The target is bacteriohemerythrin from Pseudomonadota.

Target sequence: MKRLIWTDNLNTGIQVIDRQHGRIVEYINRLYDAQADGASKDEMRMIIDELVDYTLTHFAFEETLMEDADYPALNAHKEMHKEFASQVNELRLRFEKHEDTAVELNNLMVTWLFNHILNEDARYVKSVLEK

Starting binder sequence: QMSFPESFRQILVKAATDFKNASASQREEVLIEAFDSFDEAPRAFRRSGGSGFDVDDEIERFRQRFARFLAFLIRLARRNQ

Backbone model:
């Protein structure tokens, strides 16, 4: 389980998107801190729900920007979001069933978010900024 | 029959009002604040006893509406450049 520190190379250049990415990092770190502090299951569930719901809203917003910009790889990007959302929702459901999935969720979010921002989000931003 | 809290409507009205009144340099922060305010709505909906598949579908419907609203405001800000 790992804290994530924001670095400037994660900035896409769309300020609203960069702030949303930063907020997701804050939720990831809240999950880490709550686990380390021995937070109750209800507190952990609340943080997990906030993290997942914020991420899904962020995806909806990104996909709308890509659609408005006629980004050619929109469908491929949406599929990456859908696959990730499915994995995250599975971990959330397992957590509700008393499995300790908070560490797995944190690791998945850290790994996926970092790679996705650096590799996939940067590609669509060019199309959005040119429009 | 399920209903989304009126707070969603209030979030959109406030964002539109703040966007109209903001200077060009302030508009980005208005959009960020609107997004953060919307983040509270799924939590409020779940706290009112909502759970399961129907709740997630209703929240997703409002996410899509909210996303289109924010994208529209961004287009307006850029076209005024």
């Amino acid at each position: 389980m790992k804290r994530l520190i924001w670095t400037d190379n994660l900035n896409t250049g769309i300020q609203v998107i960069d702030r949303q990415h930063g907020r997701i990092v804050e939720y990831i770190n809240r999950l880490y801190d709550a686990q380390a502090d021995g937070a109750s299951k209800d507190e952990m569930r609340m943080i997990i729900d906030e993290l997942v719901d914020y991420t899904l809203t962020h995806f909806a917003f990104e996909e709308t920007l890509m659609e408005d910009a006629d980004y050619p790889a929109l469908n491929a990007h949406k599929e990456m979001h859908k696959e990730f959302a499915s994995q995250v929702n599975e971990l959330r459901l397992r957590f509700e069933k008393h499995e300790d999935t908070a560490v797995e969720l944190n690791n998945l979010m850290v790994t996926w978010l970092f790679n996705h921002i650096l590799n996939e989000d940067a590609r669509y931003v060019k199309s959005v900024l040119e429009k | 029959q399920m209903s989304f809290p009126e707070s969603f409507r209030q979030i959109l009205v406030k964002a539109a009002t703040d966007f109209k009144n903001a200077s060009a340099s302030q508009r980005e922060e208005v959009l960020i604040e609107a997004f953060d305010s919307f983040d509270e709505a799924p939590r409020a909906f779940r706290r009112s006893g909502g759970s399961g598949f129907d709740v997630d579908d209703e929240i997703e419907r409002f996410r899509q509406r909210f996303a289109r609203f924010l994208a529209f405001l961004i287009r307006l800000a850029r076209r005024n450049q």

All structures and effects on binding described here are computed, not measured.

## Round 1: Arg46

Q: What does R46H, in the binder's second helix, do?

A: Predicted affinity is lower, so the starting design remains the incumbent. Arg46 forms a salt bridge with target Asp53, whereas histidine only grazes it. Losing that bridge probably outweighs any relief from the like charge of target Arg92.

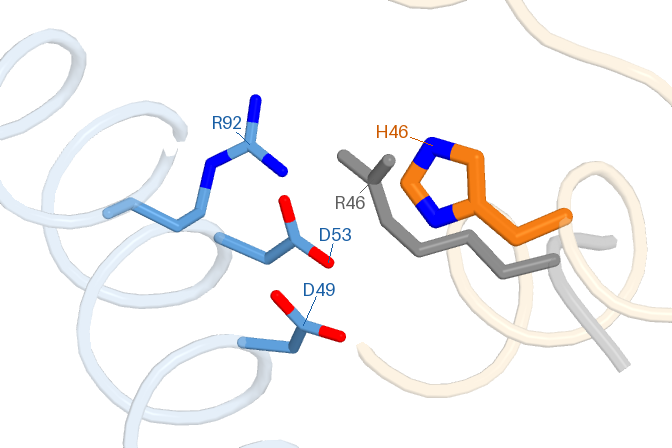
R46H with target Asp49, Asp53 and Arg92, showing the old side chain in gray, the new in orange and target residues in blue. Throughout, dashed lines are the polar contacts of just the one model drawn; some don't hold up in repeat predictions, and the text doesn't count them.

## Round 2: Pro5

Q: How does P5A, in the first helix, compare?

A: Predicted binding is about the same, and proline stays. Neither side chain has a lasting contact with the target.

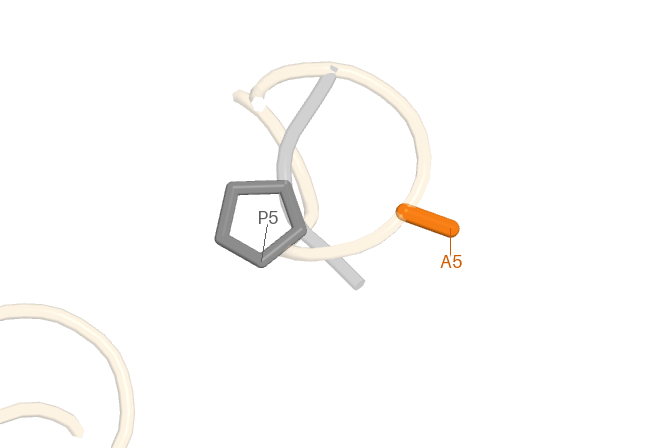
P5A, with no target residue near enough to draw.

## Round 3: Phe35

Q: What follows from F35L in the second helix?

A: Predicted affinity hardly changes, and the mutation is not kept. Phe35 lies against target Gln20, Tyr54, Thr57, His58 and Phe61, while leucine retains only Gln20. New salt bridges, from binder Asp36 to target Arg19 and binder Asp39 to target Arg23, may compensate.

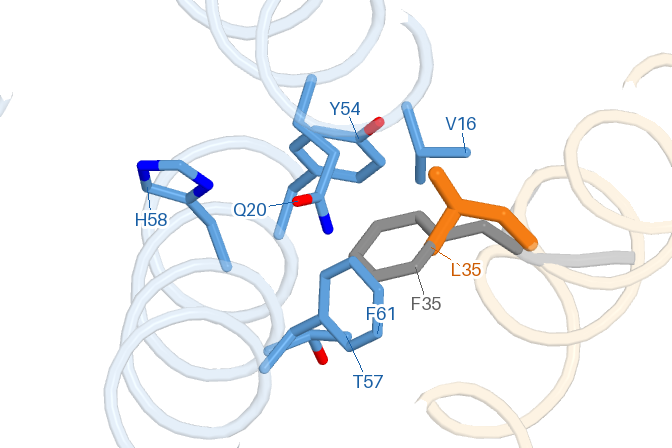
F35L among target Gln20, Tyr54, Thr57, His58 and Phe61.

## Round 4: Arg68

Q: Moving to the third helix, how does R68I fare?

A: It is predicted to diminish binding and is dropped. Both side chains merely brush target Thr64, so local contacts do not explain the result. Elsewhere, binder Glu29 loses its salt bridge with target Arg19.

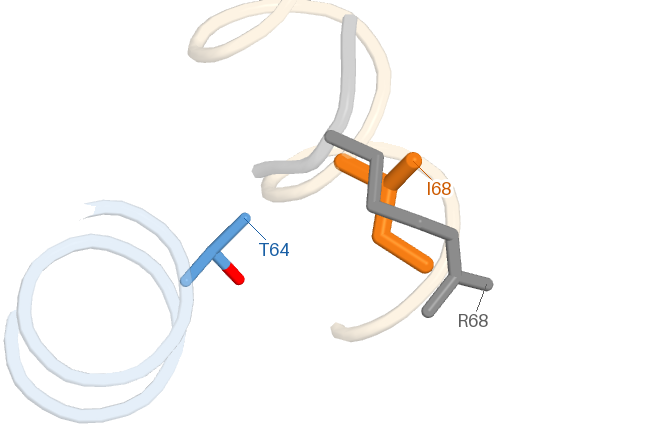
R68I beside target Thr64.

## Round 5: Arg68

Q: And R68K, at the same position?

A: Predicted affinity holds level, and the incumbent stands. Lysine only skims target Thr64 and Glu67. Since lysine is tolerated and isoleucine is not, a positive or at least polar side chain may suit this acidic neighborhood.

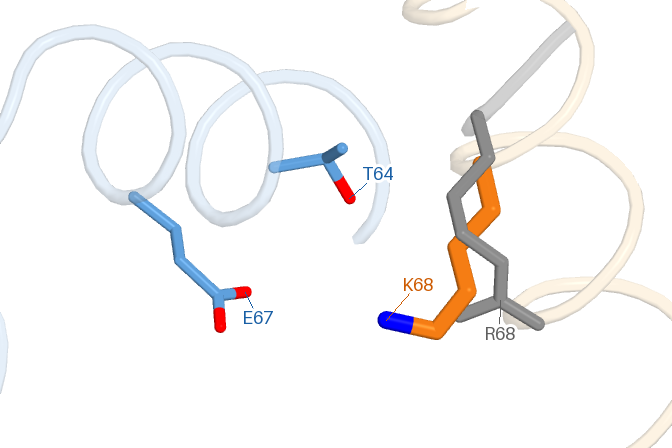
R68K near target Thr64 and Glu67.

## Round 6: Glu28

Q: What happens when E28K reverses a charge in the second helix?

A: The result is a poorer predicted binder, so glutamate stays. Glu28 rests against target Gln15 and Val16 and hydrogen-bonds to their backbone; lysine just leans on Gln15. Backbone amides that accommodate a carboxylate may be unfavorable neighbors for a positive charge.

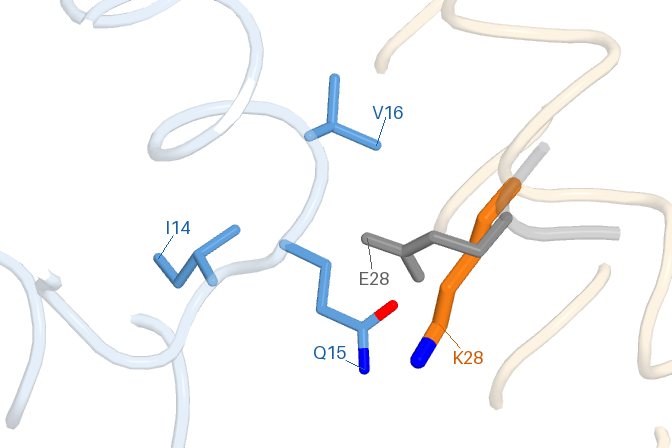
E28K with target Ile14, Gln15 and Val16.

## Round 7: Phe35 and Arg63

Q: What comes of pairing F35H with R63F in the third helix?

A: Predicted affinity is far lower, and both are discarded. In the incumbent, Phe35 sits among the target's aromatic residues, while Arg63 forms a salt bridge with target Asp53 and a hydrogen bond with target Thr57. The variant cannot be placed reliably on the target, so its contacts are unknown, and neither mutation can be blamed alone.

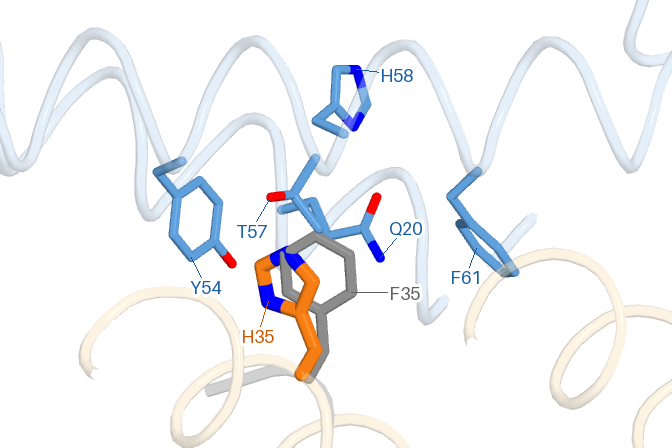
F35H, with the variant overlaid on the earlier pose, among target Gln20, Tyr54, Thr57, His58 and Phe61.

## Round 8: Asp36

Q: D36E lengthens an acidic side chain in the second helix. With what result?

A: It is predicted to boost binding and joins the incumbent. Glutamate preserves the salt bridge to target Arg23 and the hydrogen bond to target Tyr54, and now also lies against both. The extra methylene probably allows a closer fit. Binder Arg43 also gains a salt bridge with target Asp53.

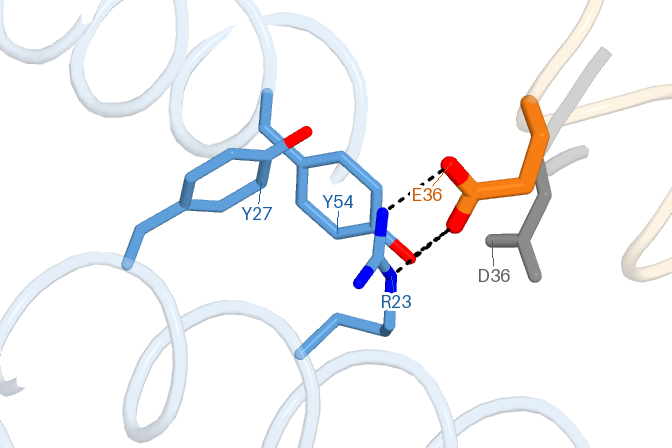
D36E with target Arg23, Tyr27 and Tyr54.

## Round 9: Phe35

Q: How does the design respond to F35V?

A: It becomes a far poorer predicted binder, and phenylalanine stays. Valine touches target Gln20 but gives up Tyr54, Thr57 and His58, and binder Glu36 loses its hydrogen bond to target Tyr54. Leucine shed similar packing without penalty, albeit in an earlier incumbent, so valine's shorter reach or weaker helix preference may be the difference.

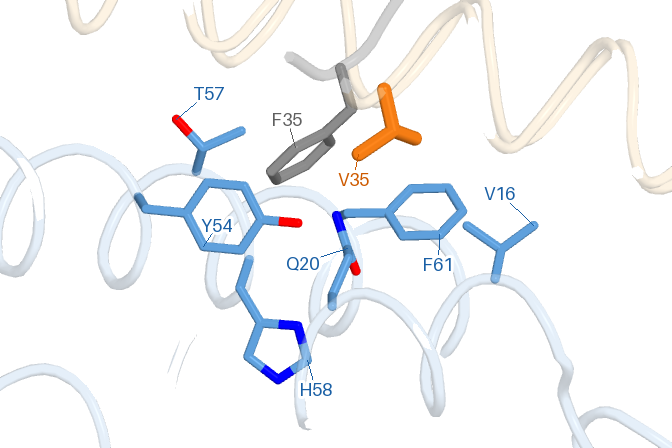
F35V among target Gln20, Tyr54, Thr57, His58 and Phe61.

## Round 10: Ala71

Q: What is the effect of A71I in the third helix?

A: Predicted affinity is higher, and the mutation is carried forward. Alanine scarcely reaches target Phe61, Thr64, Leu65 and Asp68, while isoleucine nestles against them all, apparently filling a partly hydrophobic gap. Binder Arg78 also gains a salt bridge to target Asp68.

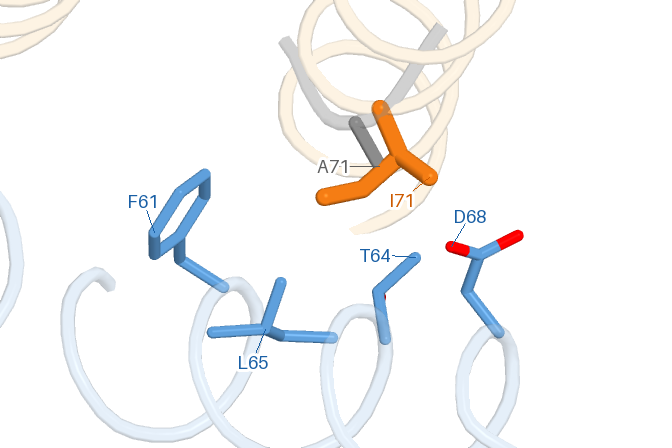
A71I with target Phe61, Thr64, Leu65 and Asp68.

## Round 11: Glu29

Q: What if E29Q neutralizes a charge in the second helix?

A: Predicted binding is essentially unchanged, and Glu29 remains. Its salt bridge to target Arg19 disappears, and glutamine finds no stable partner, suggesting that this pair contributes little.

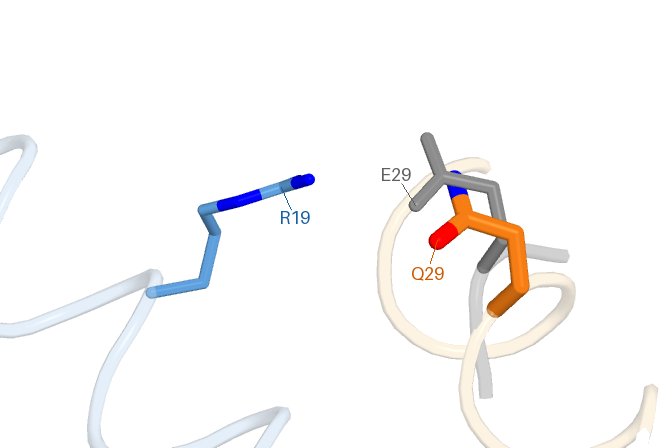
E29Q beside target Arg19.

## Round 12: Glu36 and Phe38

Q: How do E36D and F38Q, both in the second helix, fare together?

A: They are predicted to diminish binding greatly, and neither is kept. Asp36 retains the bonds to target Arg23 and Tyr54 and adds a salt bridge to target Arg19. Gln38 still touches target Thr57 and adds a hydrogen bond, while binder Arg78 loses its contacts. Undoing round 8 and removing a hydrophobic ring may both cost something, but their shares cannot be separated.

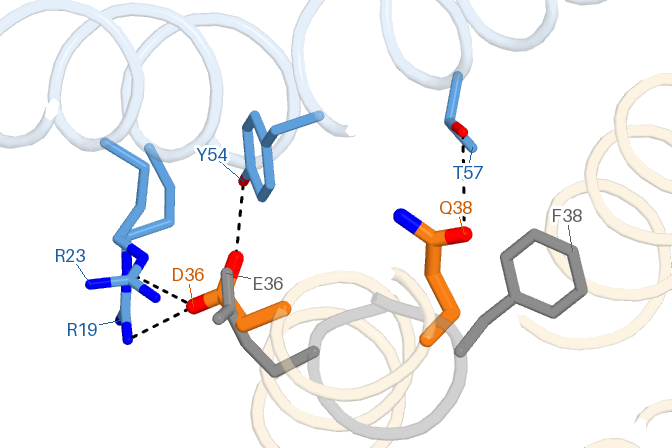
E36D and F38Q with target Arg19, Arg23, Tyr54 and Thr57.

## Round 13: Arg78

Q: What does R78Q do, near the end of the third helix?

A: It leaves predicted affinity about level, so arginine stays. Glutamine gives up both the salt bridge to target Asp68 and the contact with target Lys131. These peripheral interactions appear dispensable.

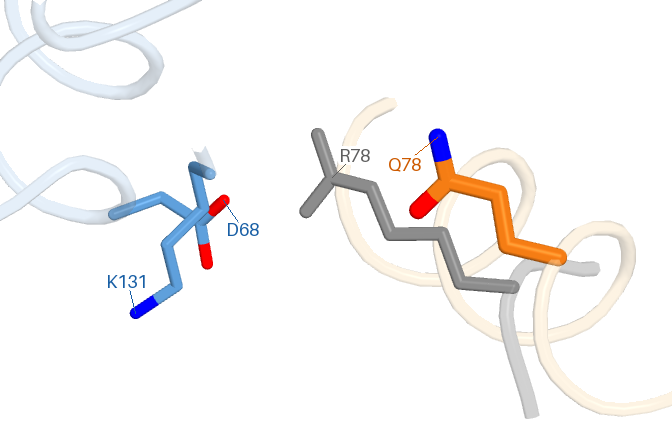
R78Q with target Asp68 and Lys131.

## Round 14: Glu28 and Pro42

Q: What happens with E28A and P42V together in the second helix?

A: They give a better predicted binder, which becomes the incumbent. Before and after, position 28 touches target Gln15 and position 42 touches target Asp53; Glu28's backbone hydrogen bonds are already absent going into this round. Elsewhere, binder Leu31 gains contact with target Val16, and binder Arg43 trades target Asp53 for Tyr27. Replacing proline may steady the helix, but neither mutation is tested alone.

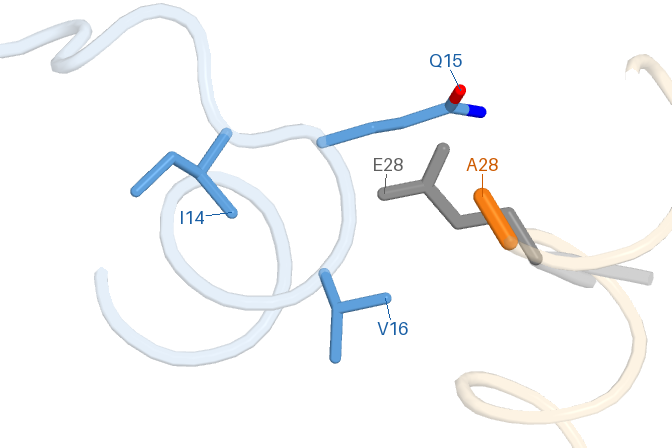
E28A with target Ile14, Gln15 and Val16.

## Round 15: Arg63

Q: How does R63I, in the third helix, compare with the incumbent?

A: Predicted affinity is far lower, and the mutation is dropped. Isoleucine contacts target Thr57, Ala60 and Phe61 but cannot reproduce arginine's salt bridge to target Asp53 or hydrogen bond to target Thr57. The binder shifts, and its Phe35, Phe38 and Asp39 lose contacts, suggesting that Arg63 helps hold it in position.

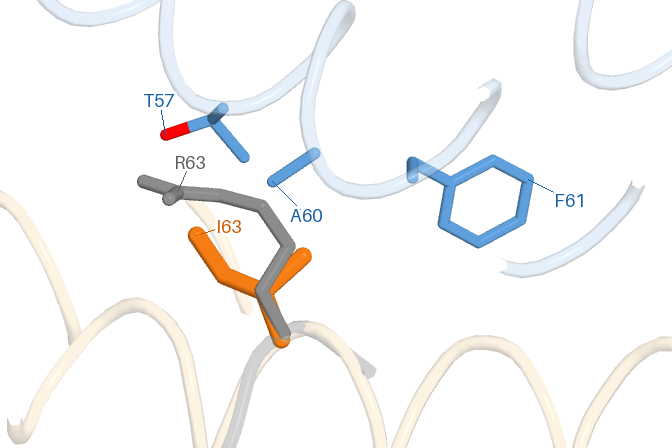
R63I, with the old binder overlaid on the new pose, beside target Thr57, Ala60 and Phe61.

## Round 16: Arg43

Q: What follows from R43K in the second helix?

A: Predicted binding is much the same, and the incumbent stands. Both side chains hydrogen-bond to target Tyr27, touch target Glu50 and sit near the like charge of target Arg23. Lysine also approaches target Arg30, at no evident cost.

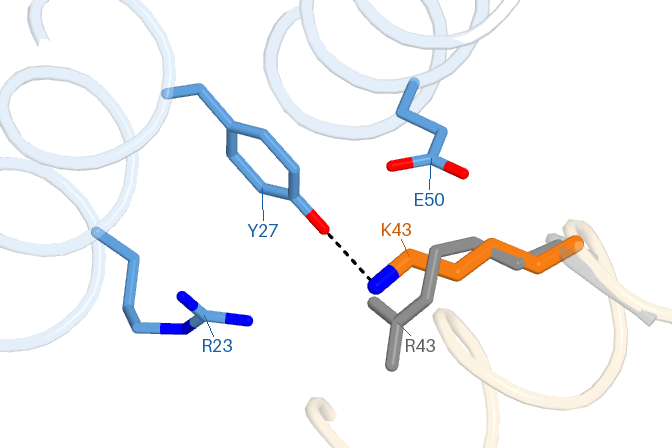
R43K with target Arg23, Tyr27 and Glu50.

## Round 17: Glu40

Q: E40D shortens an acidic side chain in the second helix. With what result?

A: Predicted affinity scarcely moves, and Glu40 stays. Neither residue engages the target consistently, which probably explains the indifference.

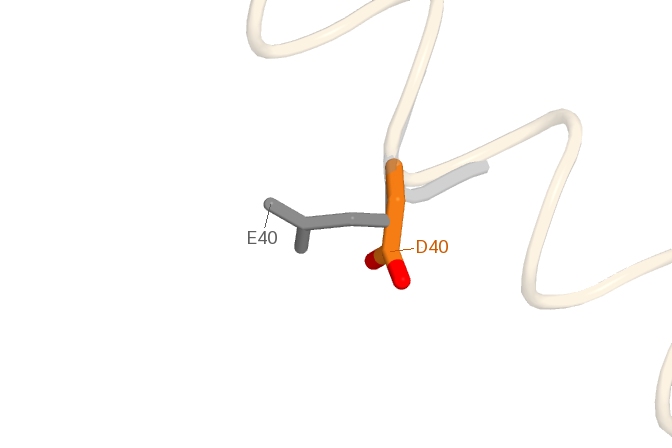
E40D, with no target residue near enough to draw.

## The resulting design

The best design is the incumbent from round 14, carrying E28A, D36E, P42V and A71I. It is a far better predicted binder than the start, and its interface is modelled with confidence.

Final binder sequence: QMSFPESFRQILVKAATDFKNASASQRAEVLIEAFESFDEAVRAFRRSGGSGFDVDDEIERFRQRFARFLIFLIRLARRNQ

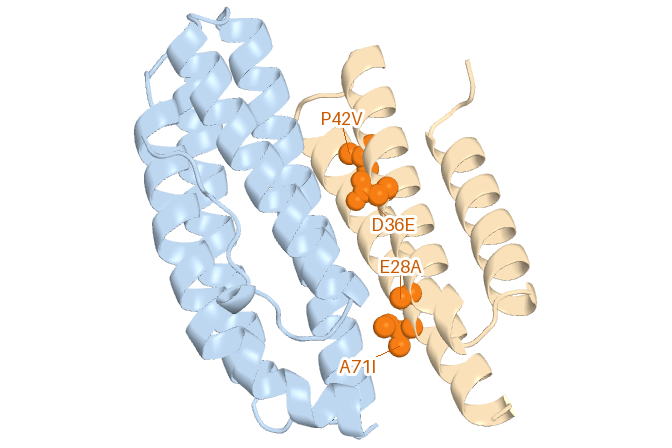
The final complex, with the target in pale blue, the binder in pale orange and the mutated side chains as orange spheres.

## What the target wants

The predictions favor hydrophobic packing from the binder's second and third helices, bordered by complementary charges. Binder position 35 suits a large hydrophobic residue, phenylalanine or leucine, facing target Gln20 and the nearby aromatic rings. Position 71 prefers isoleucine to alanine against target Phe61 and Leu65. Among binder charges, the predictions favor Glu36 toward target Arg23 and Tyr54, Arg46 and Arg63 toward target Asp53, and arginine or lysine at 68. Binder Ala28 and Val42 are favored as a pair, and keeping Phe38 is prudent, though its role is not isolated.

The predictions argue against valine at binder position 35, lysine at 28, histidine at 46 and isoleucine at 63 or 68. Salt bridges appear unequal in value: those to target Asp53 from binder positions 46 and 63 look worth protecting, while those from 29 and 78 can each be lost with little predicted effect.